Designing a small binder for a Kribbella histidine phosphatase family protein

The surface in question belongs to a histidine phosphatase family protein from Kribbella. It spans short helices, loops and strands, mixing oily side chains with polar and charged ones. The binder is a helical miniprotein of 93 residues.

Target sequence, possibly one domain of the full protein: MSRTELVLLRHGESLWNAEDRYQGQMGTGLSAFGQQQAKEAAEYLRAADFDQIVASDLQRVTETLQPYLDSGDLPAVRVDRRWREIDVGSWGGRTFADVYAAEPGVVEAFGRGEDVARGGGETFAQLRERVWDAIREIAGSGAGRVLVVTHGGPIRVATASTLRLPPGGEVLLDPPVNCSLTTIQVDDLLAVTTLTAYNVPTSGTASTEEQPA

Starting binder: DLKDLDKEFRKDMKELIKYALRNLERNRENNKFIISAIIEFVAMRSLLEALKDDEDSDDAKKYLIEKHKKFIESFKKKLKEDKKDKDKDDDDD

The two are predicted to dock like this:
Amino acid sequence: MSRTELVLLRHGESLWNAEDRYQGQMGTGLSAFGQQQAKEAAEYLRAADFDQIVASDLQRVTETLQPYLDSGDLPAVRVDRRWREIDVGSWGGRTFADVYAAEPGVVEAFGRGEDVARGGGETFAQLRERVWDAIREIAGSGAGRVLVVTHGGPIRVATASTLRLPPGGEVLLDPPVNCSLTTIQVDDLLAVTTLTAYNVPTSGTASTEEQPA
Amino acid sequence: DLKDLDKEFRKDMKELIKYALRNLERNRENNKFIISAIIEFVAMRSLLEALKDDEDSDDAKKYLIEKHKKFIESFKKKLKEDKKDKDKDDDDD
């Protein structure tokens, strides 16, 4: 029976996190605070033994992962764009406050659990599709324990899918904090997934409130 | 009214999910219970949504609303029992 443990790490605080801006597939690298979080996450992960490391290609993920890669002889990083943040379309770079003021009907729809595309970008259903394609590929490889460095959206959709929430139900989850760990076990043979940990901090400092749905 | 029920449901479900996620390592059977409860609740909400414009289904809607309220009540009871056990453990310290 083949079992894969996915350890999902959310990137450290970015400059746009600190400014309460939507990022999507745009955005910045880490703030100075985020760089400190990344170092603490690297120390937390030092004793872990991963068969694979998979990462989003966005700068804030690359910068989060670097201190860990500097710490030793680790598996090569496989970059996979399917682990990118949800595409927020025209909302990218705008503050939460500006979007809420301009589009209150869409924000209310999220609150009701409707799966509306942010700024004309992706829905949660579309994000689920590409994230689960990536998860199935990892599980099919026979890897035992895999570190995935990614974003809040992919973590929320992987978790919501495991909990069998319909698309849009991701808004019921507390947002994962920067440099948090979420763990999902995938039994490829039985097609069973199990959530074993959610939003576990690796840093002593909490930094950023969740990007609103 | 479905709007008022839906608002209260989402608040209660959010609290239940938060509690469940913070206690994942306690007992894997509790996770199965929570997941099963979420699936059943989502199914009931889907049926109510499918019937919302069906004028001939008033009895079915009333039944589903009542079942939904009973389901929420059972979750609230479970949450109170878990809080009671936590307060007992704190008193032992």

All structures here are computed, and each effect on binding is a model's judgment of the interface, not a measurement. Every mutant is built from the best design so far and compared with it. Mutations are always in the binder, which at the outset has no reliably predicted position on the target.

1. What happens with R10->Q and I39->L? The first removes a positive charge from helix 1, and the second moves a branch in a hydrophobic side chain of helix 2. Neither original residue has a contact we can trust. Prediction: the mutant comes out behind. Its placement is also uncertain, so no particular interaction accounts for the loss.

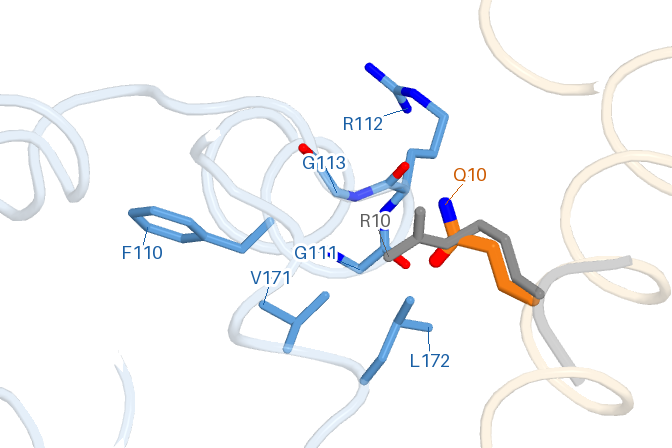
R10->Q near target residues R112, V171 and L172, with the old side chain in gray, the new one in orange and the target's residues in blue. These views use one predicted model apiece and draw its polar contacts as dashes; the text goes by what most predictions agree on, which may be fewer bonds.

2. How do K18->E and L21->I fare together? Both sit in helix 1, with no established partners on the target. One reverses a charge, and the other brings a branch closer to the backbone. Prediction: the modelled interface deteriorates. The binder still finds no definite position, and either mutation could be responsible.

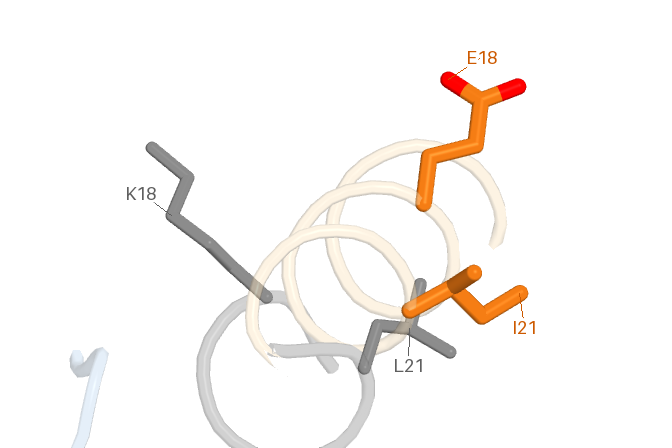
K18->E and L21->I, with the old binder laid onto the new pose and no target residue close enough to draw.

3. What about R28->E with I35->L? This pair reverses a charge and reshapes a hydrophobic side chain in helix 2, where neither residue has known contacts. Prediction: little changes. The docking remains unresolved, so the tie says little about what either position prefers. The starting design stays.

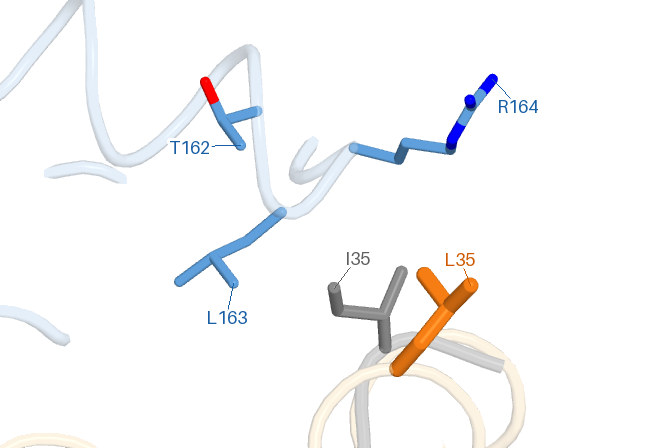
I35->L beside target residues T162, L163 and R164.

4. What do K14->I and I39->L do? A charged lysine in helix 1 becomes hydrophobic, alongside the helix 2 swap from the first mutant. What the old residues touch is uncertain. Prediction: this design falls behind, again without a dependable binding mode. Both mutants carrying L39 have lost ground, but each has another mutation that could explain it.

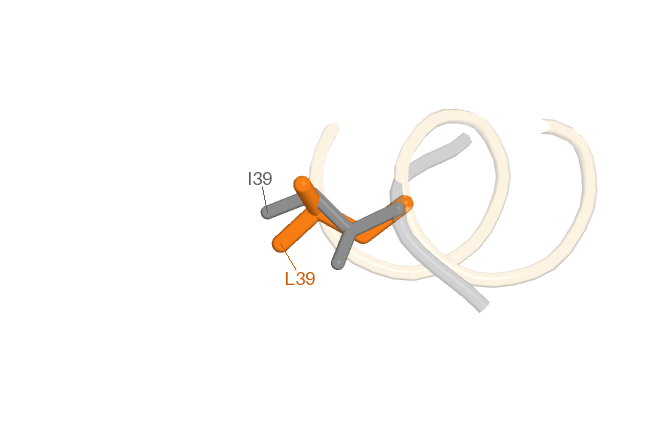
I39->L, with the old binder laid onto the new pose and no target residue within drawing range.

5. How does the binder respond to L24->F and I39->V? Helix 1 gains an aromatic ring while helix 2 loses a little bulk. Neither the leucine nor the isoleucine has an assigned partner. Prediction: the modelled interface gets worse. The model cannot place the mutant with confidence, leaving the cause open.

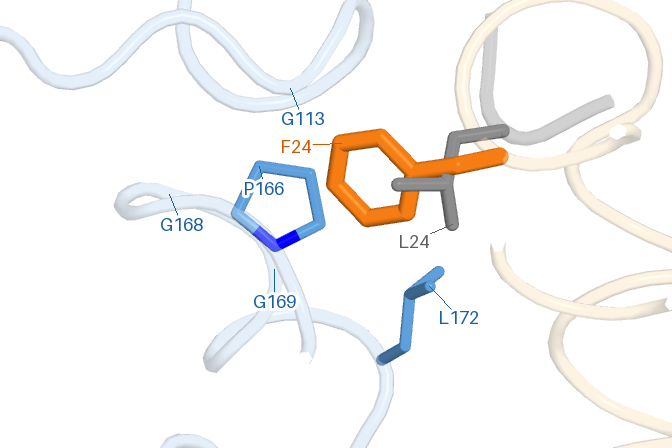
L24->F with target residues G113, P166 and L172, the old binder laid onto the new pose.

6. What comes of K18->E with N31->Y? The helix 1 charge reversal returns, now with a large aromatic replacing a small amide in helix 2. The original residues have no reliable contacts. Prediction: the mutant trails the starting design and remains poorly placed. Glutamate at 18 is common to this loss and an earlier one, though it is not tested alone.

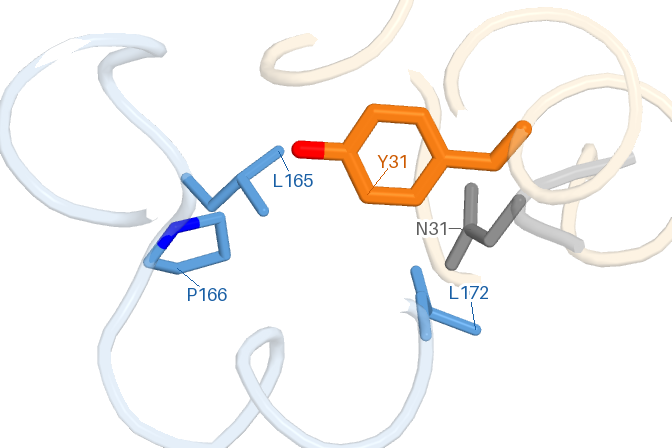
N31->Y with target residues L165, P166 and L172, the old binder laid onto the new pose.

7. Where do R10->I and I17->A leave us? Within helix 1, a charged residue turns hydrophobic and a hydrophobic one shrinks, neither having a firm partner beforehand. Prediction: behind the best design so far, with the docking still in doubt. Trimming I17 might cost packing within the binder or against the target, but no contacts confirm this.

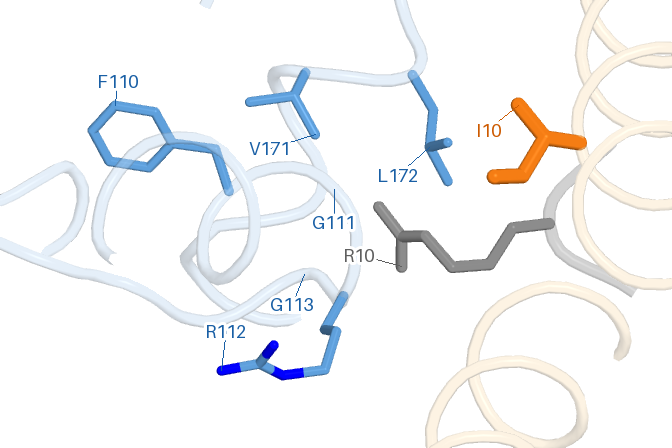
R10->I near target residues R112, V171 and L172.

8. What is the effect of L24->Y and I35->F? Helices 1 and 2 each trade an aliphatic side chain of unknown contacts for an aromatic one. Prediction: the interface deteriorates in the model, and no convincing arrangement emerges. Both mutants with a ring at 24 have fared worse, so bulk there may be unwelcome, although the accompanying mutations cloud that inference.

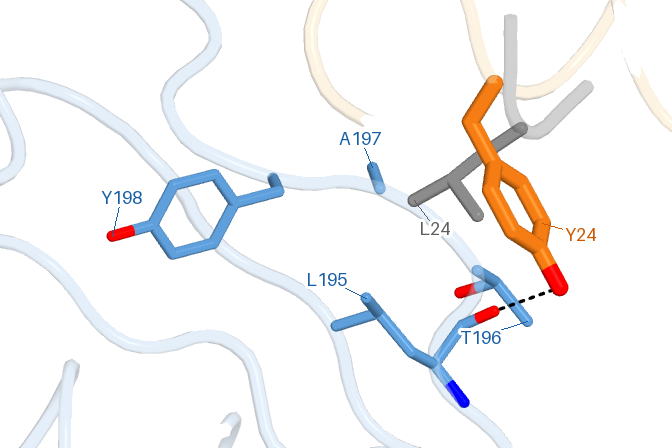
L24->Y beside target residues L195, T196, A197 and Y198.

9. How do D6->I and L21->V compare with the original residues? Helix 1 loses an acid near its start and some hydrophobic reach further along. Neither site has a trustworthy contact. Prediction: the pair comes out behind. Isoleucine and valine branch close to the backbone and tend to suit helices less than leucine, but with the binder still unplaced, that explanation is tentative.

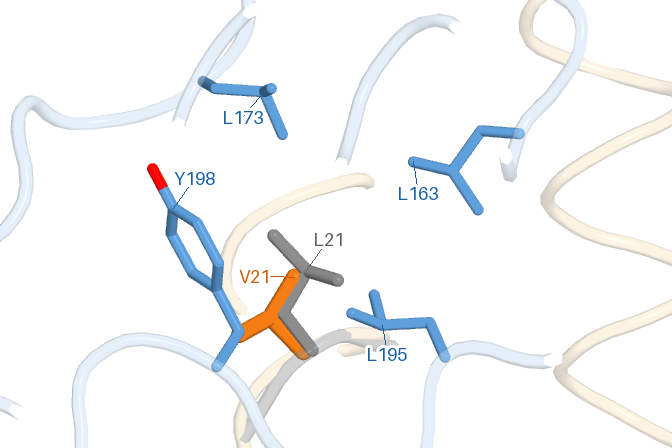
L21->V among target residues L163, L173, L195 and Y198.

10. What follows from L21->E and L24->T? These helix 1 leucines, so far without defined partners, become an acid and a small polar residue. Prediction: the modelled interface worsens, and its geometry stays uncertain. Positions three apart lie on roughly the same side of a helix, so the pair may erode a useful hydrophobic patch.

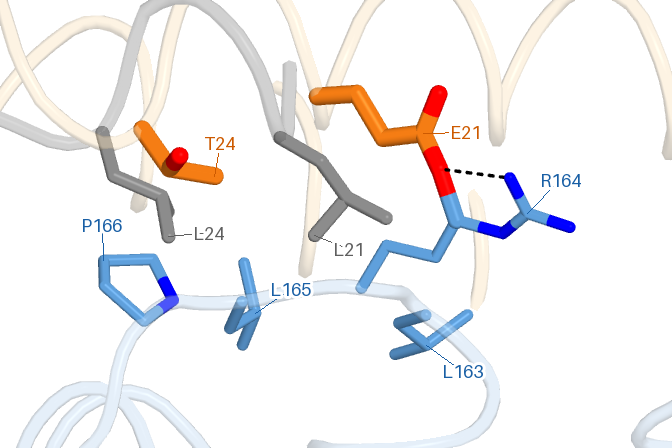
L21->E and L24->T with target residues L163, R164, L165 and P166, the old binder laid onto the new pose.

11. And L21->Q with I35->M? Helix 1 takes a neutral polar side chain and helix 2 a flexible hydrophobic one, at sites whose contacts are unresolved. Prediction: the starting design stays ahead, and the mutant has no secure placement. Mutants with isoleucine, valine, glutamate or glutamine at 21 have all lost. Leucine's shape and oiliness may both matter, though each came with a second mutation.

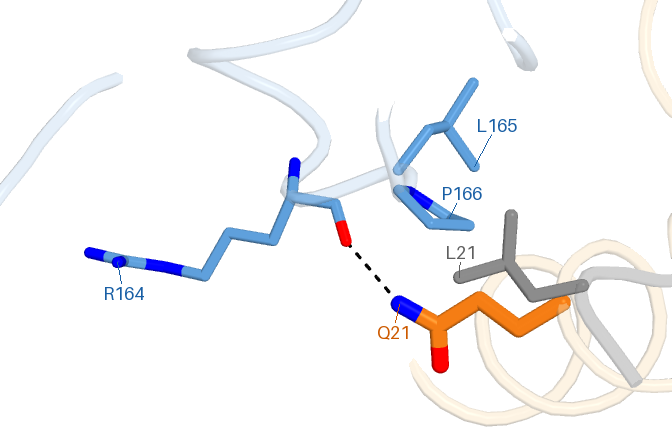
L21->Q with target residues R164, L165 and P166, the old binder laid onto the new pose.

12. What happens with R10->M and N31->H? A helix 1 arginine becomes methionine, and a helix 2 asparagine becomes histidine. Neither old residue has a dependable contact. Prediction: the mutant comes out far ahead, and the binder now takes a confident position. M10 rests against the target's R112 and L172, while H31 meets its T194. Methionine plausibly suits this spot because it can bend against leucine and the hydrocarbon stem of arginine without bringing like charges together. Histidine offers a compact, polar ring to the threonine. Earlier mutants with Q10, I10 or Y31 lost, so simply removing the charge or adding a ring may not suffice. The credit belongs to the pair, and both mutations are carried forward.

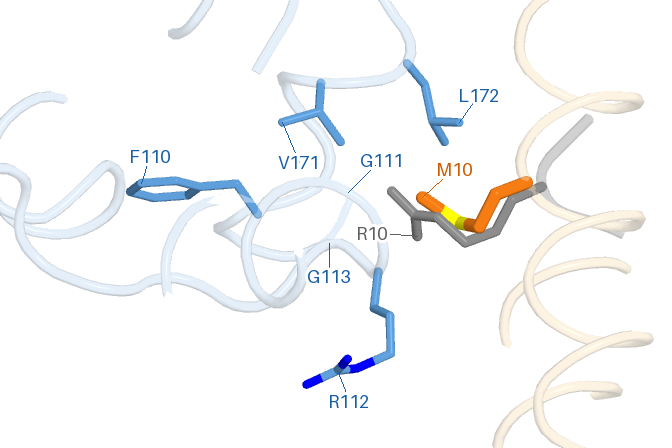
R10->M near target residues R112, V171 and L172.

13. What do K18->R and I38->V do? In the best design so far, K18 in helix 1 lies against the target's D174 and forms a salt bridge with it. I38 in helix 2 touches the target's L163 and L165. Prediction: the modelled interface improves. R18 keeps the packing and salt bridge with D174, V38 retains L165 but lets go of L163, and the binder's M13 now reaches the target's L172. Arginine's broad charged tip may pair better with aspartate, which would also fit the losses with E18. Alternatively, the smaller valine may let the helices settle closer. The effects cannot be separated, and both mutations stay.

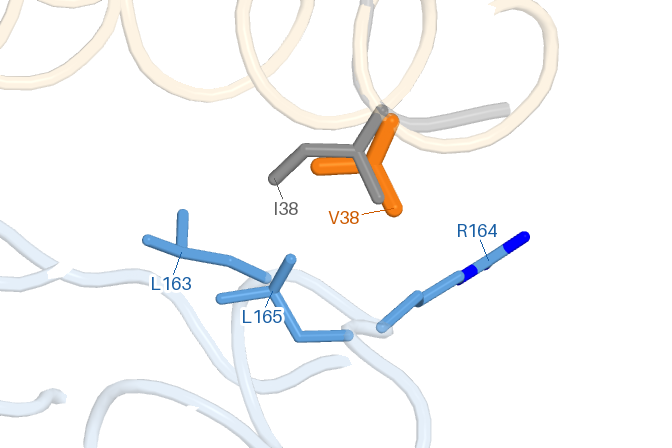
I38->V beside target residues L163, R164 and L165.

14. How do K70->E and D85->Q fare? They reverse one charge and remove another in helix 3, where neither residue touches the target consistently. Prediction: the result is about even. The replacements also make no lasting contact, which probably explains the indifference. Neither is kept.

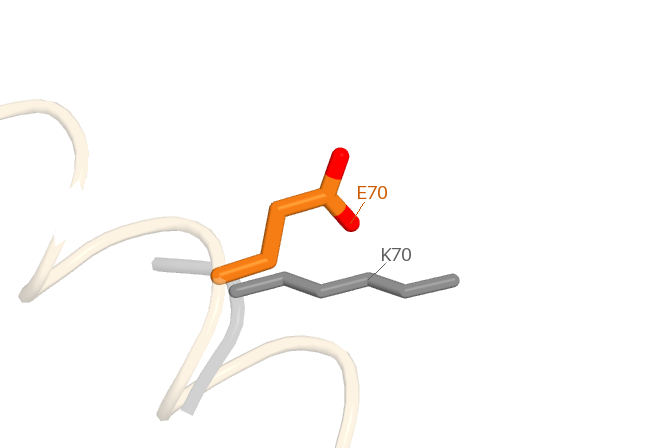
K70->E, with no target residue near enough to be drawn.

15. What about I35->V with D89->N? I35 in helix 2 leans on the target's L163 and R164, while D89 in helix 3 has no regular partner. Prediction: the modelled interface is essentially unchanged. V35 touches the same residues, and N89 stays out of steady contact. Valine seems to supply enough hydrophobic surface here, but the pair offers no gain and is dropped.

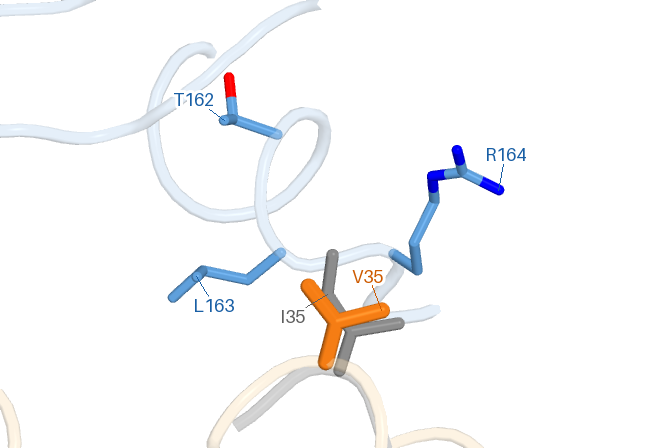
I35->V beside target residues T162, L163 and R164.

The best design overall is mutant 13, carrying R10->M, K18->R, N31->H and I38->V. It comes out far ahead of the start in the prediction, with a confidently modelled interface.

Final binder: DLKDLDKEFMKDMKELIRYALRNLERNRENHKFIISAVIEFVAMRSLLEALKDDEDSDDAKKYLIEKHKKFIESFKKKLKEDKKDKDKDDDDD

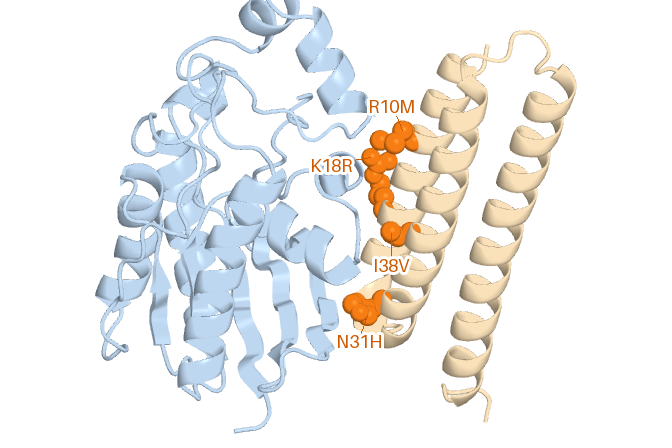
The whole final complex, with the target in pale blue, the binder in pale orange and the side chains that differ from the start as orange spheres.

So what does this target want? The predictions favor a largely hydrophobic face built from helices 1 and 2. The target's L172 gathers the binder's M10, M13, K14 and F41, with flexible M10 also lying against the target's R112. The binder's I34, I35, V38 and V42 cover the target's stretch from L163 to P166, where modest aliphatic side chains fit and valine appears adequate at 35. Binder leucines 21 and 24 meet the target's strand, the former at Y198 and the latter at L195, T196 and A197.

Polar contacts complete the modelled site. Binder position 18 favors a positive charge, arginine in the best design, opposite the target's D174. H31 packs against the target's T194 and hydrogen bonds to the backbone of its L195, while the binder's R45 hydrogen bonds to the backbone of the target's R112.

The predictions argue against an acid at 18, replacing leucine at 21 or 24, tyrosine at 31, and glutamine or isoleucine at 10. These warnings are tentative, since they come from paired mutations in binders with uncertain placement. The charge changes tried in helix 3 offer no predicted benefit.